The target is a DUF86 domain-containing protein.

Target sequence: MTSPRERRSAREYLADMREAVHAARSFTTGVTFDEFRKNREKQYAVTHALEVIGEAAKQVPASVRDEYPDIPWRDIIGMRDRLIHGYFSINIERLWNTVRDDLPGLEERLGKK

Starting binder: MSDEEKKEALKRAKEALEKAEEKLDKAEEEAEKSEEKDPELEKKVDAAAEEAFKAMVNVGKVYHFIQNN

The two are predicted to dock like this:
């Protein structure tokens, strides 16, 4: 059961996800993988955005997640943990592929209100 | 925020990351010198790694803020 207060909070978390997805995509717009690989600040910024996405997704109640069945919630939440476990050698290609391959669909799904 | 203020904010975040990484390297060296696993040294490594991760994320947060302001 999702209370009105919980639904208002969920909308805030969904908005956080949308903003973070947009931000992550912006750091790779007009950028080749080779350029991204050489830019640690952008890599760190993308990592921060992915963390925000994962943390916000954890906060969205299951009943609200059910309203977005096309969003792969388990994969999104697990993404942050996979990045953290690899701190000593962040997989730059995985960061890039996540942003380029996965985030466009996520942004579209979140933007459908 | 001026260009000088932006450069200084990013510099401070990067310096914090470097310090956290130095603590992590030191903790890892201590843990590897032990002939037997020491739970306290392993906890120290884990704490230093978490601190380094948080510092890295903060560099990313500052960089993003600067690009938008």

All structures and binding changes here are computational predictions, with no measurements to confirm them.

## L17Y+E21Y

Binder L17 rests on target Y44, and binder E21 hydrogen-bonds to target Y87. For the L17Y+E21Y variant, predicted affinity falls sharply relative to the starting design, which remains the running best. No reliable pose emerges, possibly because two rings crowd the target's tyrosines.

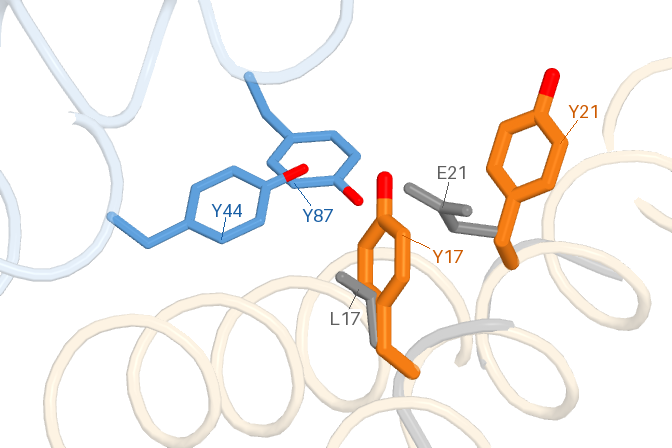
L17Y+E21Y overlaid on the earlier pose near target Y44 and Y87, with old side chains gray, new ones orange and target residues blue. Only one of the repeated predictions is pictured each time, with dashes for its possible hydrogen bonds; the text counts only contacts that most of the models share.

## Y63V

Binder Y63 touches target F27, E41 and K42. Owing to Y63V, the modelled complex strengthens, so the mutation stays. Valine keeps F27 and E41 and trades K42 for A45, while binder Q67 gains a hydrogen bond to target S26. A compact side chain probably lets the helix settle more snugly.

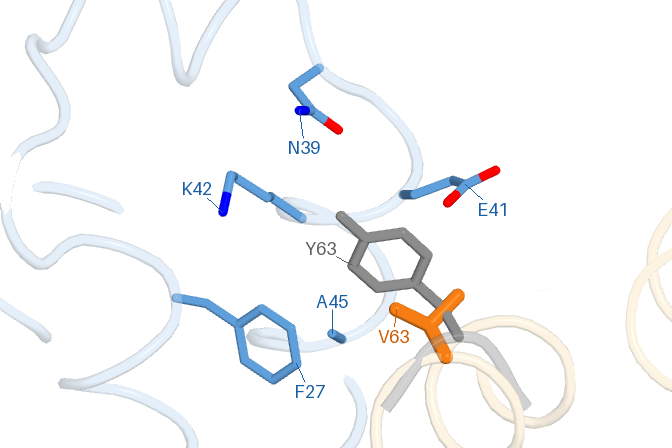
Y63V with target F27, E41, K42 and A45.

## V57M+H64L

Binder V57 contacts target H48, and binder H64 contacts target A23 and F27. The binder bearing V57M+H64L is predicted to stick better than the running best and replaces it. M57 reaches target T47, and L64 meets target A49. Longer reach at 57, a greasier group at 64, or both could be helping.

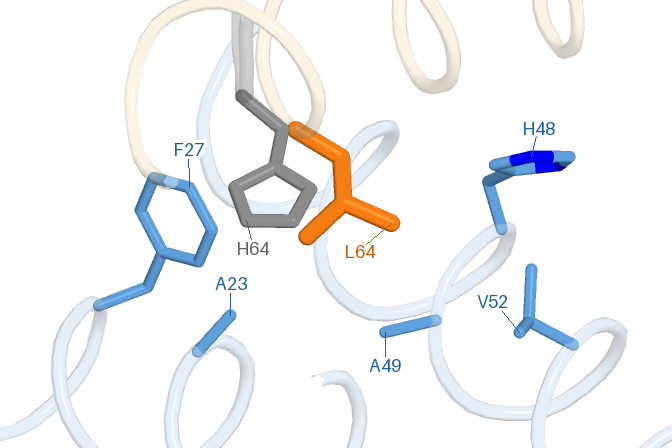
H64L with target A23, F27 and A49.

## E28L+V63M

Binder E28 lies against target F88, and binder V63 against target F27, E41 and A45. For E28L+V63M, computed affinity falls below the running best, so both are dropped. L28 only grazes F88, and M63 finds no new partners. Either the weakened contact or the extra bulk could be responsible.

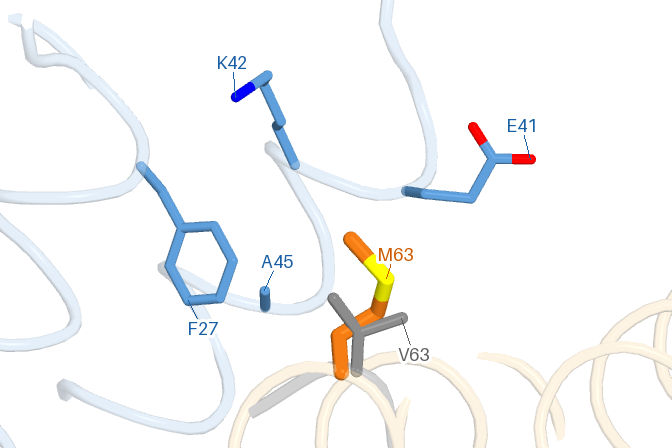
V63M with target F27, E41 and A45.

## M56W+K61H

Binder M56 touches target Y44, Y87 and I90, while binder K61 leans on target H48. With M56W+K61H, the predicted complex weakens, and the pair is discarded. W56 exchanges Y87 for target Q43 and T47, H61 hydrogen-bonds to H48, and binder M57 adds target H48 and E51. These richer contacts don't explain the decline.

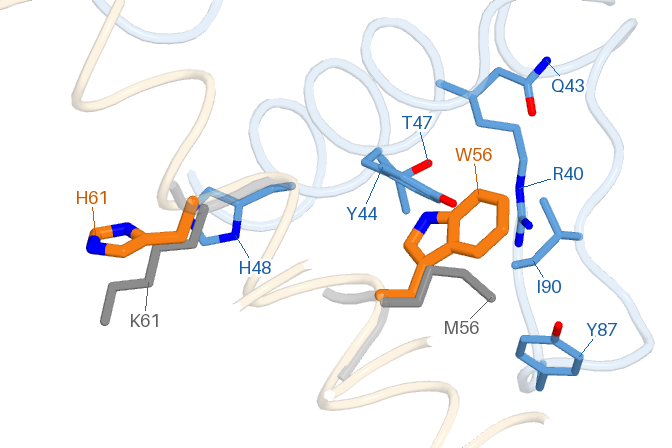
M56W+K61H with target Y44, T47, H48, Y87 and I90.

## K14I

Binder K14 forms a salt bridge with target E41. The binder bearing K14I is expected to stick less well than the running best, so lysine stays. Isoleucine hardly reaches E41, and binder M56 loses target Y87, despite small gains elsewhere. Giving up the charge pair probably costs something in this pose.

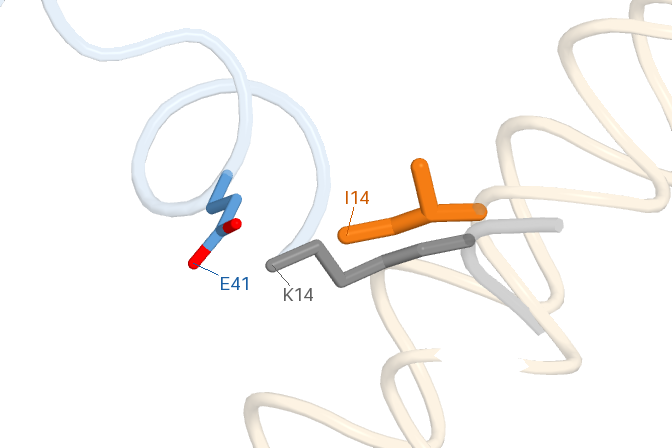
K14I with target E41.

## M56L+Q67L

Binder M56 sits among target Y44, Y87 and I90, and binder Q67 hydrogen-bonds to target S26 and touches target F27. For M56L+Q67L, predicted affinity drops far below the running best, and neither is kept. The model cannot place this binder with confidence. Branched leucine may fit poorly at 56, though the mutation at 67 could equally be responsible.

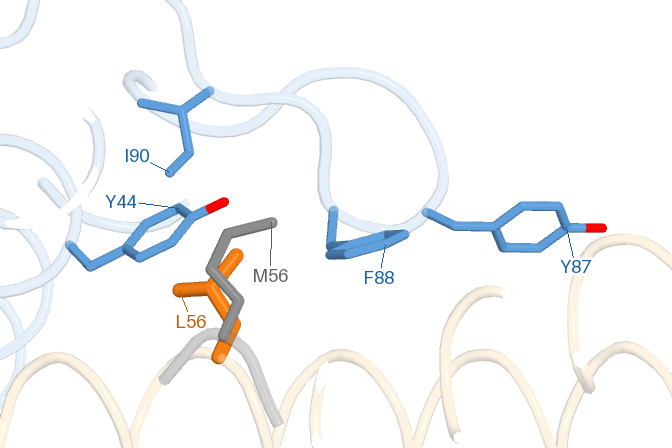
M56L with target Y44, Y87 and I90.

## L24V+G60Y

Binder L24 contacts target Y87 and F88, while binder G60 just brushes target Y44, A45 and H48. Owing to L24V+G60Y, the modelled complex weakens greatly, leaving the running best unchanged. There is no dependable pose. Glycine so near the target helix probably leaves no room for a ring, although shortening L24 may also hurt.

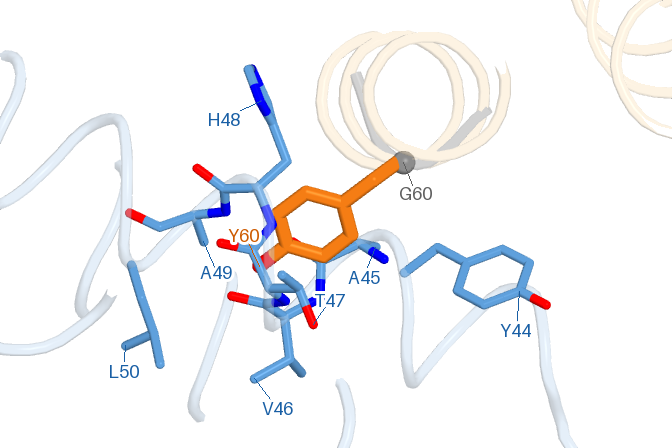
G60Y overlaid on the earlier pose near target Y44, A45 and H48.

## E21K+E28S

Binder E21 pairs with target R40 and hydrogen-bonds to target Y87, and binder E28 touches target F88. The E21K+E28S binder is predicted to hold on less well than the running best and is set aside. K21 moves to F88, S28 has no lasting partner, and binder M56 shifts from Y87 to F88. Reversing the charge near R40 is a plausible cause.

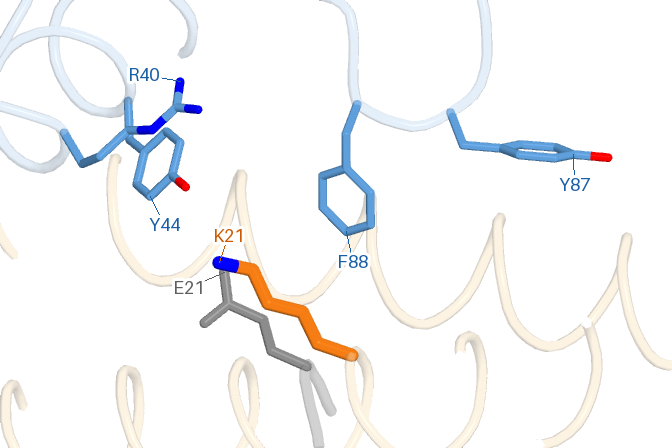
E21K with target R40, Y87 and F88.

## F53L+L64P

Binder F53 lies against target I84, G86 and Y87, and binder L64 against target A49. For F53L+L64P, computed affinity plunges, and the variant is dropped. No trustworthy pose is found. Proline likely disrupts the binder's second helix, and leucine offers less packing surface than phenylalanine.

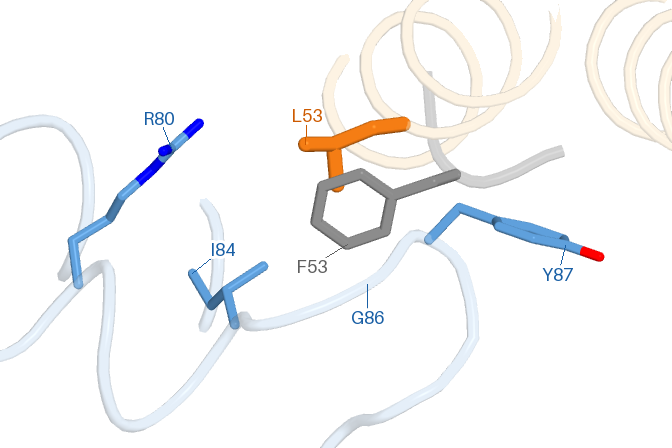
F53L with target I84, G86 and Y87.

## M56K+Q67K

Binder M56 contacts target Y44, Y87 and I90, and binder Q67 engages target S26 and F27. With M56K+Q67K, the predicted complex strengthens, giving a new running best. K56 keeps only Y44, and K67 only F27. Binder E21 and L24 release Y87, while binder E50 gains target F88 and binder F53 gains F88 and I90. This repacking around the target's 87–90 stretch may underlie the gain, but neither lysine can be credited alone.

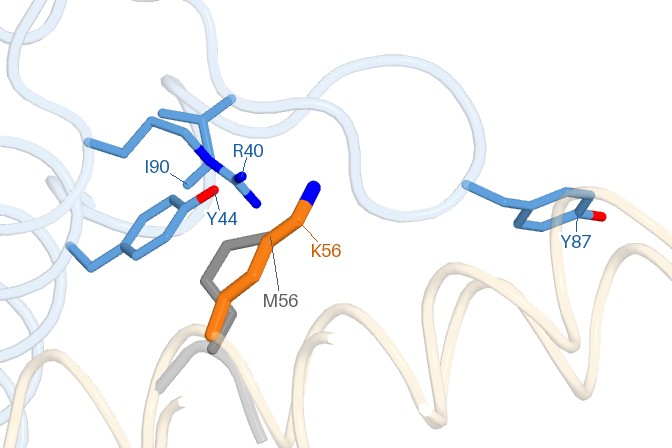
M56K with target R40, Y44, Y87 and I90.

## K14M+E28F

Binder K14 bridges to target E41, while binder E28 now has no steady partner. The binder bearing K14M+E28F is predicted to stick better than the running best, and both mutations carry forward. M14 scarcely meets E41, but F28 lands on target Y87, as do binder V45 and A49, and binder E42 hydrogen-bonds to it. Given the K14I result, I suspect this cradle around Y87 outweighs the lost salt bridge.

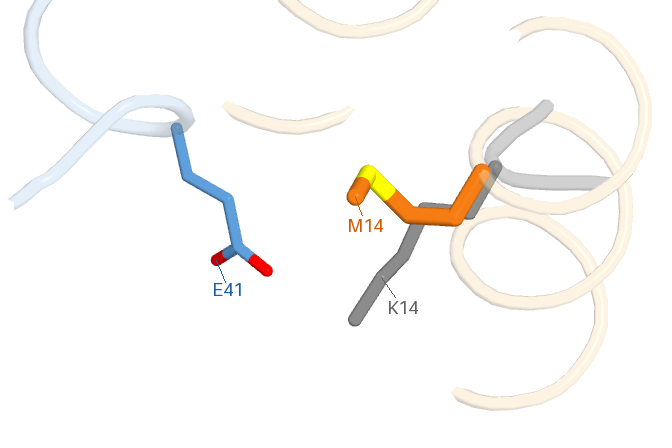
K14M with target E41.

## A49L+E50A

Binder A49 touches target Y87, and binder E50 touches target F88. For A49L+E50A, predicted affinity falls steeply, so the running best stands. The binder's placement becomes uncertain. Leucine may overfill the space beside Y87, while alanine may be too short to reach F88.

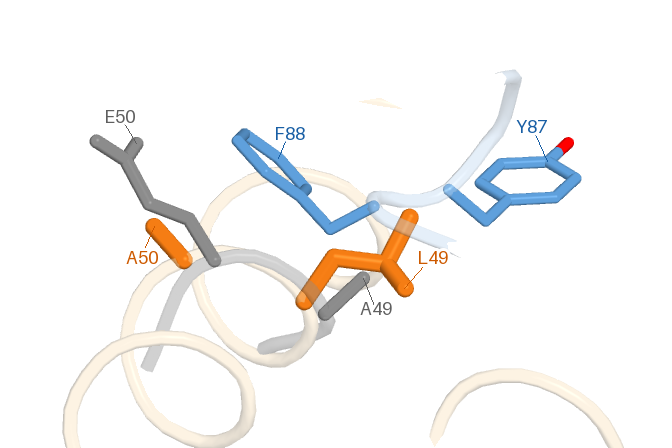
A49L+E50A overlaid on the earlier pose near target Y87 and F88.

## E50Q+M57V

Binder E50 lies on target F88, and binder M57 now spans target Y44, T47 and H48. Owing to E50Q+M57V, the modelled complex weakens severely, and neither is retained. No convincing pose results. Valine probably cannot cover methionine's span, though removing the charge at 50 may matter too.

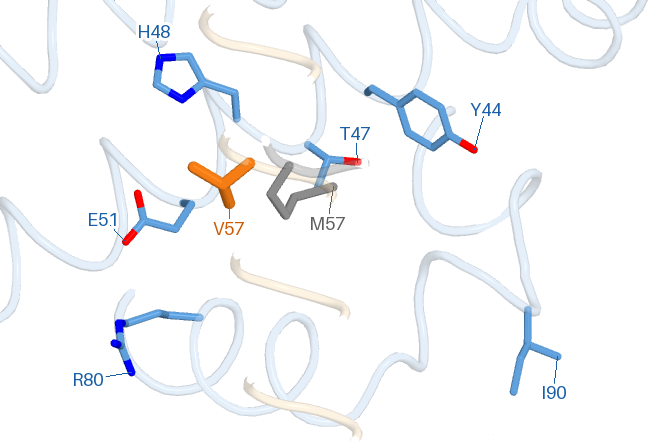
M57V with target Y44, T47 and H48.

## V45L+A49G

Binder V45 and A49 both support target Y87. The V45L+A49G binder is expected to stick far less well than the running best and is discarded. L45 still meets Y87, but G49 leaves it and only skims target F88, while binder L10 picks up target E41. Glycine may both hollow out the cradle and loosen the helix.

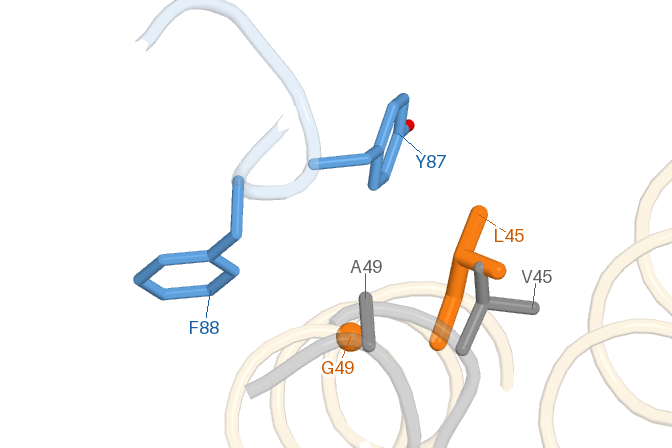
V45L+A49G with target Y87 and F88.

## L64R

Binder L64 nestles against target F27 and A49. For L64R, computed affinity falls far below the running best, so leucine stays. The model gives no reliable pose. A long, charged side chain probably cannot be accommodated on this nonpolar patch.

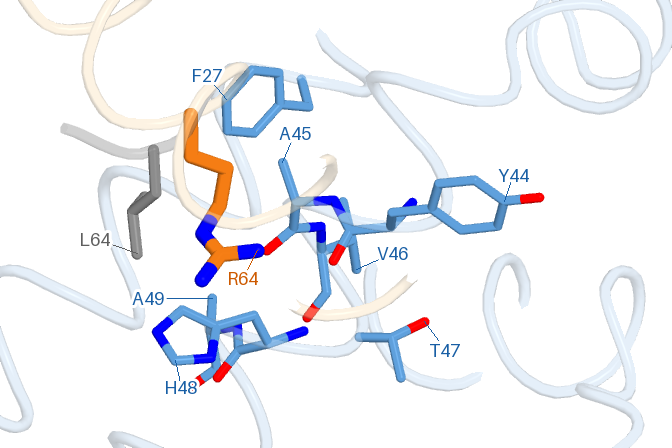
L64R overlaid on the earlier pose near target F27 and A49.

## E50Q+K56M

Binder E50 contacts target F88, and binder K56 contacts target Y44 while sitting near the like charge of target R40. With E50Q+K56M, the predicted complex weakens greatly, and the pair is dropped. Q50 has no stable contact. M56 regains target Y87 and I90, and binder E21 and L24 return to Y87, while binder F28, E42 and V45 lose it. Reverting to the older arrangement around Y87 seems to cost more than removing the repulsion saves.

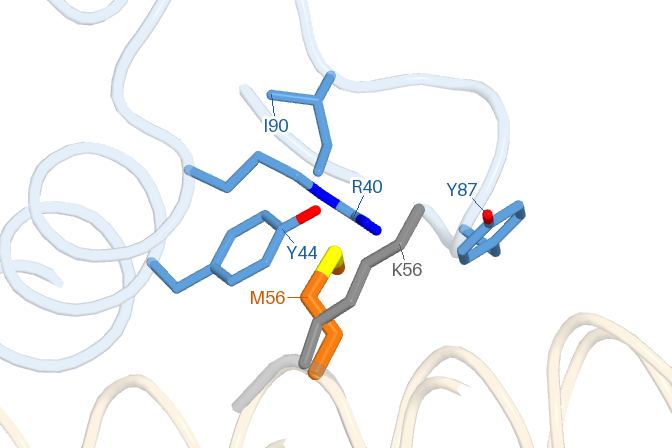
K56M with target R40, Y44, Y87 and I90.

## What the target wants

The best design overall carries K14M+E28F+M56K+V57M+Y63V+H64L+Q67K. It has a confidently modelled interface and is predicted to bind far better than the start.

Final binder: MSDEEKKEALKRAMEALEKAEEKLDKAFEEAEKSEEKDPELEKKVDAAAEEAFKAKMNVGKVVLFIKNN

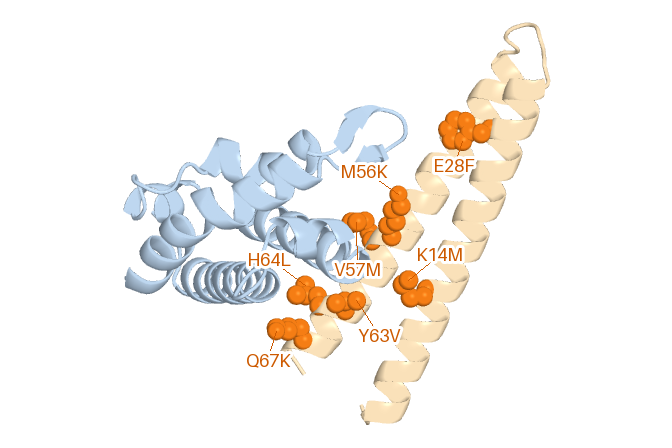
The whole final complex, with the target pale blue, the binder pale orange and side chains that differ from the start as orange spheres.

Against the target's helices, the predictions favor closely fitted nonpolar groups: compact binder V63 at target F27 and A45, binder L64 at target F27 and A49, and long binder M57 across target Y44, T47 and H48. Binder L17, K56 and V59 also cover Y44, and acidic binder E21 complements target R40.

Around target Y87, they favor aromatic F28, small V45 and A49, and a hydrogen bond from E42, all on the binder. Binder F53 covers target I84, F88 and I90, with binder E50 beside F88. Every variant replacing E50 fares far worse in prediction, although each carries a second mutation.

The clearest things to avoid are arginine at binder position 64 and tyrosine at 63. Paired mutations also argue, less firmly, against bulk at 60, resizing 49, lysine at 21 and proline within the second helix.